# Designing a minibinder for a Bro family antirepressor

The target is a Bro family antirepressor, possibly a single domain of it.

Target sequence: MANELQVFAEQEILGKDFKIYGSIENPLFLAKDVSDWIEHSKTSMMLNSIEEDEKLRETILTSGQNREMWFLTEDGMYEVLMQSRKPVAKEFKKQIKVIMKSIRKNGAYMTDVTLEKSNY

Starting binder: MESMEELLEKLKSQISEEEYEKLYKIYEYIKEGIEEKDSEDLPSYRLMYPLFYIFLLRILAAQ

All structures here are computed, and every effect comes from comparing predicted interfaces rather than from measurement.

## L47→I

Binder L47, in helix 3, rests against target I38, M77, V80 and L81. Would you keep the L47→I variant or drop it?

Prediction: Keep it; binding improves. Isoleucine touches the same residues, so the contacts alone don't explain the gain, though its shape may suit this hydrophobic pocket better. This variant becomes the baseline, the design that later mutations build on.

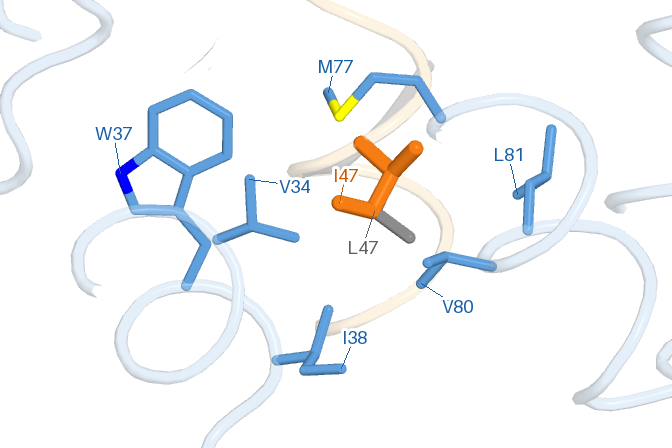
L47→I beside target I38, M77, V80 and L81, with the old side chain gray, the new one orange and target residues blue. Only one of the repeated predictions is pictured each time, with dashes for its possible hydrogen bonds; the text counts only contacts that most of the models share.

## M48→A

Next door, binder M48 spans target L81, V88 and F92. Should we expect M48→A to leave binding intact, or change it?

Prediction: Change it, for the worse. Alanine reaches only F92, probably leaving a hydrophobic gap. M48 stays.

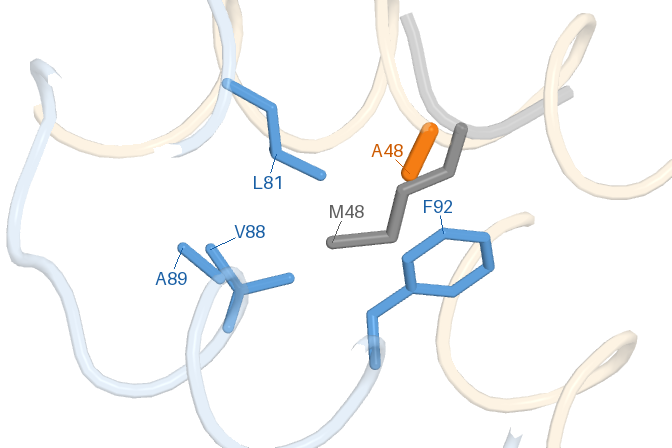
M48→A beside target L81, V88 and F92.

## Y29→W

In helix 2, binder Y29 touches target V88. If we make Y29→W, do we lose predicted affinity?

Prediction: No, we gain it. Tryptophan holds V88 and also reaches target E91 and F92, so its larger ring likely buries more surface. The baseline now carries I47 and W29.

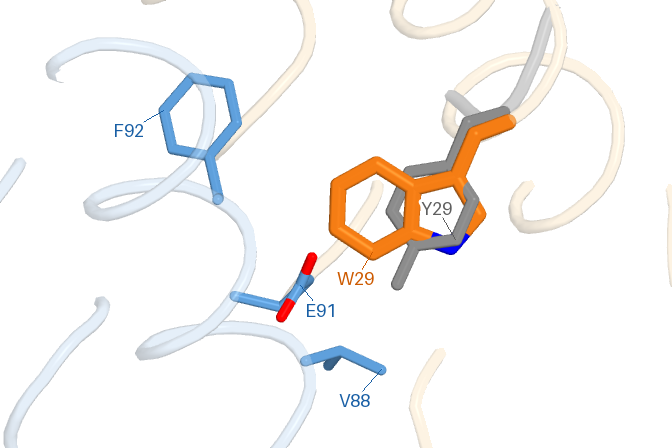
Y29→W beside target V88, E91 and F92.

## M1→S

Binder M1, in the terminal loop, lies against target F8 and A9. True or false: the M1→S variant is predicted to bind less tightly than the baseline.

Prediction: False; binding is roughly equal. Serine gives up F8 but hydrogen-bonds to the backbone of target E10, perhaps an even trade. We retain M1.

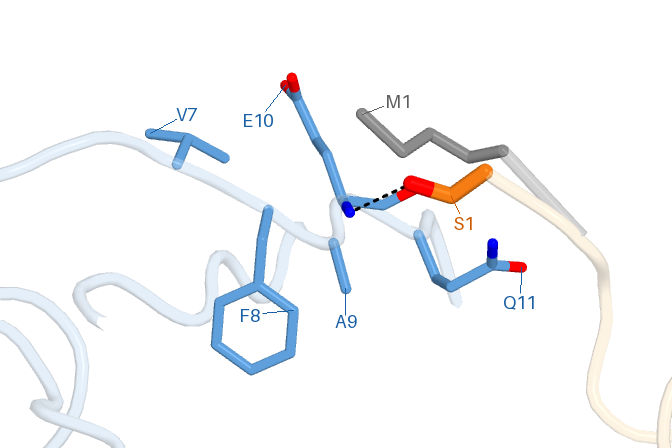
M1→S beside target F8, A9 and E10.

## L51→I

Binder L51, in helix 3, nestles among target M77, Y78 and F92. Is L51→I a help, a hindrance, or neither?

Prediction: A major hindrance. Its partners are unchanged, so they offer no explanation. Branching nearer the backbone may fit poorly here, although the same swap helps at 47. L51 stays.

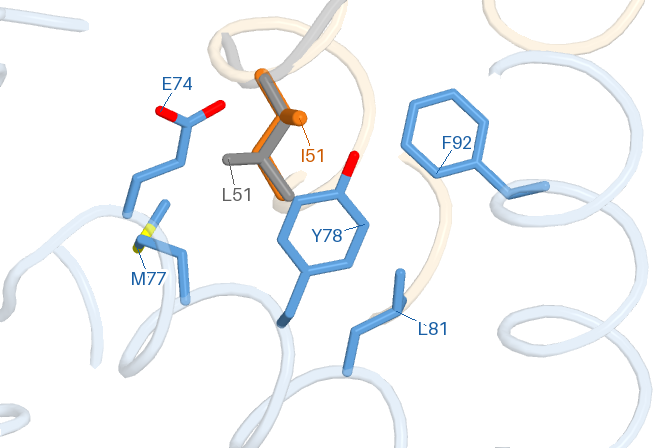
L51→I beside target M77, Y78 and F92.

## I34→F

Binder I34, in helix 2, meets target I13 and L14. How would I34→F change engagement with the target?

Prediction: It weakens engagement. Phenylalanine touches both residues, but binder E35 loses target L14 and binder R46 loses target K16. The bulky ring may displace its neighbours, and we retain I34.

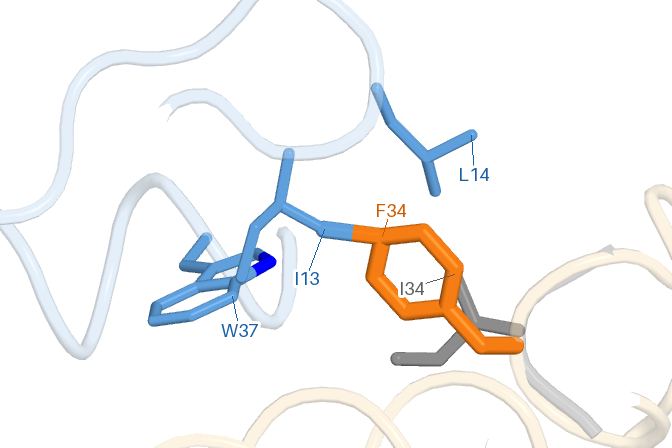
I34→F beside target I13, L14 and W37.

## M48→I and Q63→W

Binder M48 covers target L81, V88 and F92, while the terminal Q63 has no steady partner. Would you keep or drop a variant with M48→I and Q63→W?

Prediction: Drop it; binding suffers. Tryptophan only grazes target M110, and isoleucine misses V88, as alanine did. Methionine's reach may matter, but this pairing cannot isolate it.

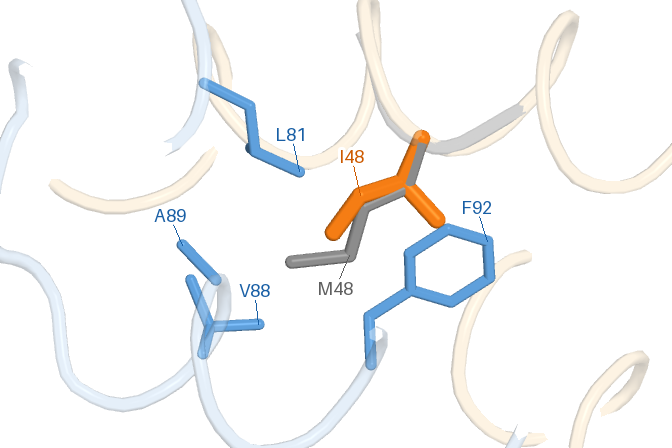
M48→I beside target L81, V88 and F92.

## I47→D

Binder I47 occupies the pocket of target I38, M77, V80 and L81. Should we expect I47→D to preserve binding, or change it?

Prediction: Change it, much for the worse. Of those partners, aspartate retains only L81. Burying a short, charged side chain among hydrophobic ones is probably costly. I47 stays.

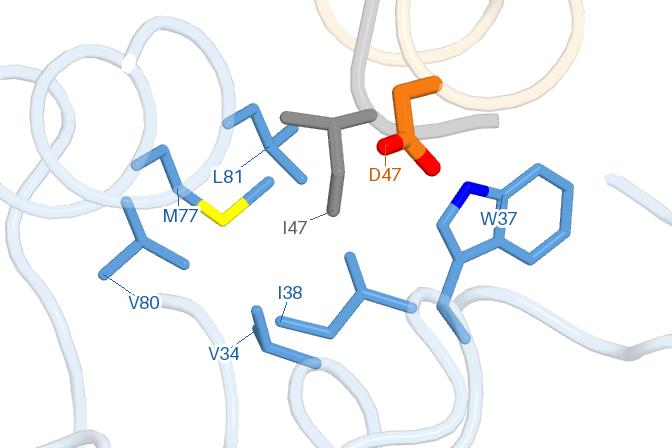
I47→D beside target I38, M77, V80 and L81.

## R46→W

Binder R46, in helix 3, leans on target W37, hydrogen-bonds to its backbone, and touches target K16 despite their shared positive charge. Does R46→W cost us predicted affinity?

Prediction: Yes, affinity falls. Tryptophan contacts target I13, L14, K16 and F18 but abandons W37, and binder I34 and E35 lose nearby contacts. These losses seem to outweigh removing the charge repulsion. R46 stays.

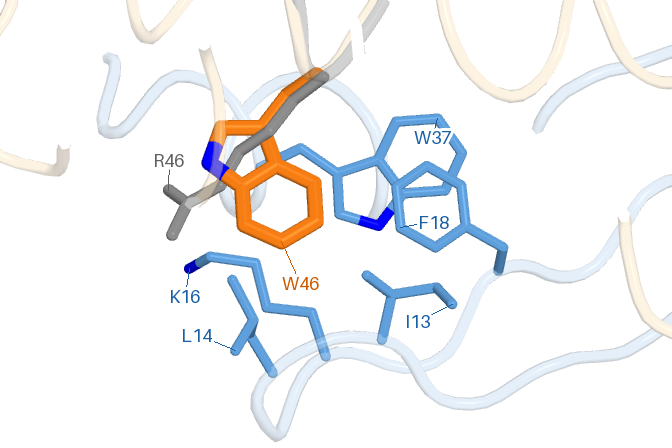
R46→W beside target I13, L14, K16, F18 and W37.

## E19→D and L57→A

Binder E19, in helix 2, touches target I103, and binder L57, in helix 3, touches target I24. True or false: E19→D with L57→A is predicted to bind less tightly than the baseline.

Prediction: False; it binds more tightly. Aspartate lies against target I99, S102 and I103 and hydrogen-bonds to S102 and N106, while alanine still meets I24. Either mutation could be responsible, and both enter the baseline.

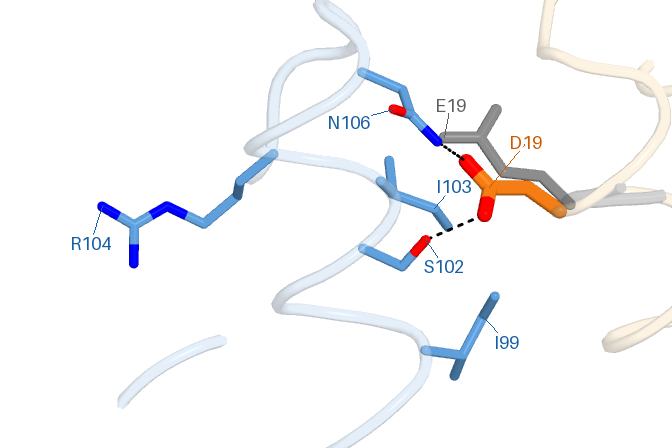
E19→D beside target I99, S102, I103 and N106.

## Y49→L

Binder Y49, in helix 3, contacts target Q11 and I13 and hydrogen-bonds to Q11. What is your verdict on Y49→L: help, hindrance, or neither?

Prediction: A severe hindrance. Leucine touches I13 and target F18 but loses Q11, having no hydroxyl to offer. The site likely wants both tyrosine's reach and its polar tip. Y49 stays.

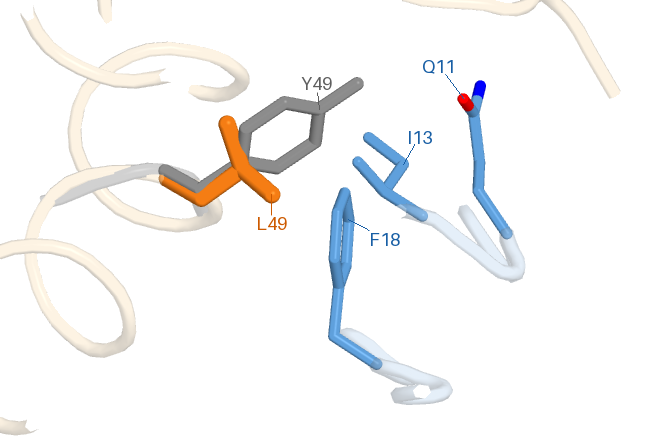
Y49→L beside target Q11, I13 and F18.

## D19→H

Binder D19 touches target I99, S102 and I103, with hydrogen bonds to S102 and N106. What would D19→H do to engagement?

Prediction: It leaves engagement about the same. Histidine retains I103 and the bond to S102, suggesting that neither the negative charge nor the bond to N106 is essential. We continue with D19.

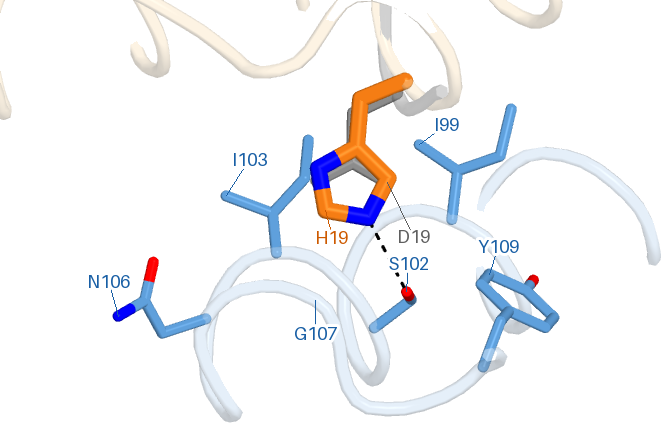
D19→H beside target I99, S102, I103 and N106.

## I26→L and R58→K

Binder I26, in helix 2, touches target Q95. Binder R58, in helix 3, contacts target I24, hydrogen-bonds to its backbone and forms a salt bridge with target E74. Keep or drop I26→L with R58→K?

Prediction: Drop it; binding suffers badly. The variant cannot be placed reliably on the target, so its contacts are unknown. Lysine may fail to reproduce arginine's twin polar links, but I26→L could also be at fault.

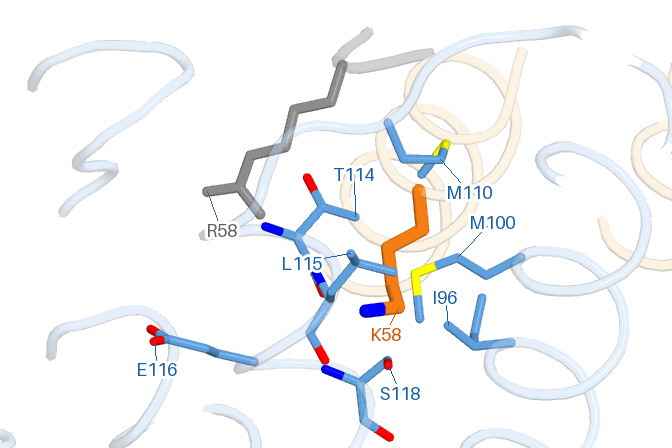
R58→K, with the variant laid onto the earlier design's pose, near target I96, M100 and M110.

## M4→P and D41→N

Binder M4, in helix 1, makes a backbone hydrogen bond to target Q11. Binder D41, in helix 3, touches target V88 and forms a salt bridge with target K86. Should we expect binding to stay intact with M4→P and D41→N?

Prediction: No, it changes greatly for the worse. Proline only brushes Q11, asparagine has no steady partner, and binder E5 and Y49 lose their bonds to Q11. Proline lacks a backbone NH and asparagine lacks charge, so either could contribute. Neither is adopted.

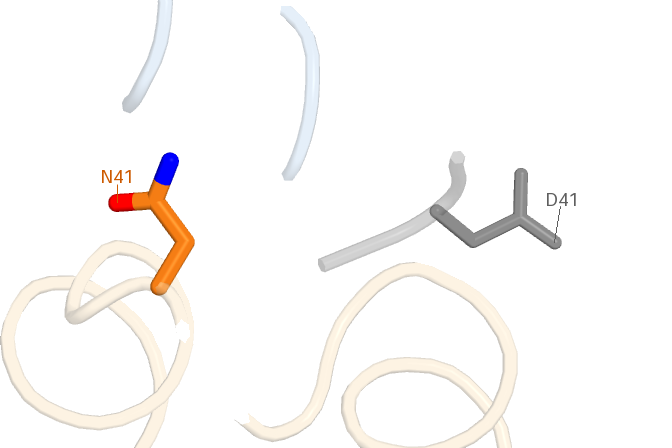
D41→N, with the old binder laid onto the new pose and no target residue close enough to draw.

## L23→Y and R46→Y

Binder L23, in helix 2, touches target I99. Binder R46 contacts target K16, F18 and W37 and bonds to W37's backbone. If we make L23→Y and R46→Y, do we lose predicted affinity?

Prediction: Yes, affinity drops. Both tyrosines retain their neighbours, but the bond to W37 disappears, as with R46→W. That loss is a plausible cause, though L23→Y may share the blame. The baseline stands.

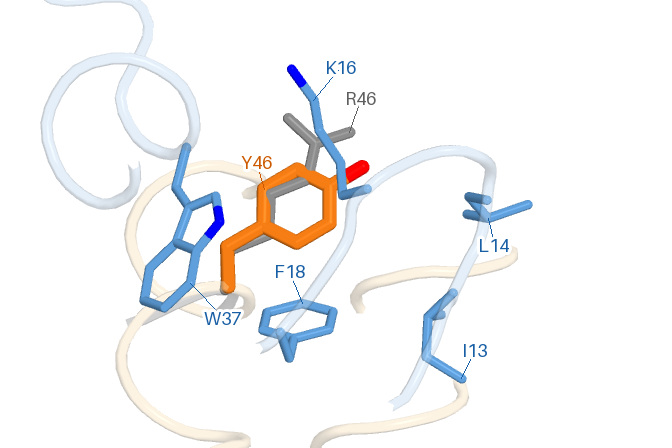
R46→Y beside target K16, F18 and W37.

## A62→E

Binder A62, at the end of helix 3, has no steady target contact. True or false: A62→E is predicted to loosen binding.

Prediction: False; binding is about equal. Glutamate finds no steady partner either, so this position probably lies outside the interface. We retain A62.

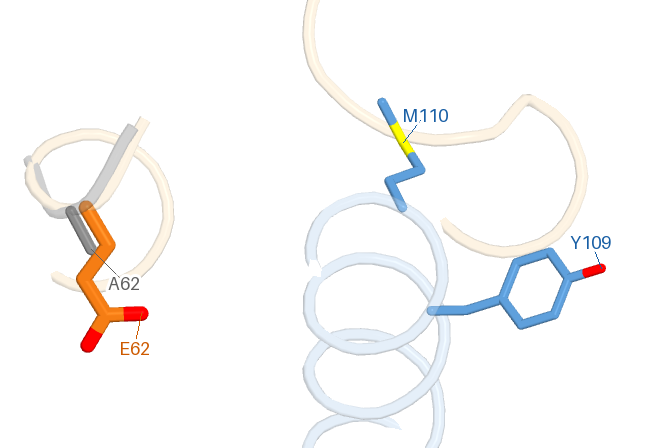
A62→E near target Y109 and M110.

## What this target wants

The best design carries L47→I, Y29→W, E19→D and L57→A. It is predicted to bind far better than the starting binder, with a confidently modelled interface.

Final binder: MESMEELLEKLKSQISEEDYEKLYKIYEWIKEGIEEKDSEDLPSYRIMYPLFYIFLARILAAQ

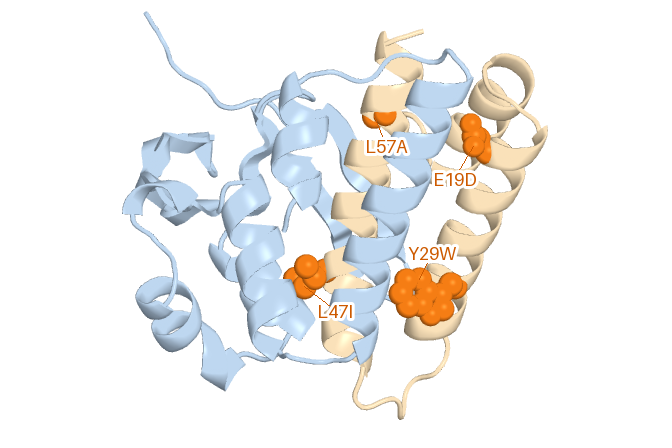
The final complex, with the target pale blue, the binder pale orange and side chains that differ from the start as orange spheres.

The predictions favor a precisely shaped hydrophobic face on binder helix 3: isoleucine at 47, a long methionine at 48 and leucine at 51, against the target surface around M77, L81 and F92. Binder F52, I54 and F55 extend this face, though they are untested. From helix 2, a broad tryptophan at 29 adds coverage of target V88 and F92.

Around that core, the predictions favor polar anchors: binder Y49 for target Q11 and binder R46 for the backbone of target W37. Binder R58 and D41, paired with target E74 and K86, look worth preserving, although neither is tested alone. Binder position 19 accepts aspartate or histidine beside target S102, and positions 1 and 62 tolerate the polar replacements tried.

The changes predicted to be worth avoiding are a negative charge at binder position 47, a shorter side chain at 48, isoleucine at 51, leucine at 49, and aromatic rings at 34 or 46.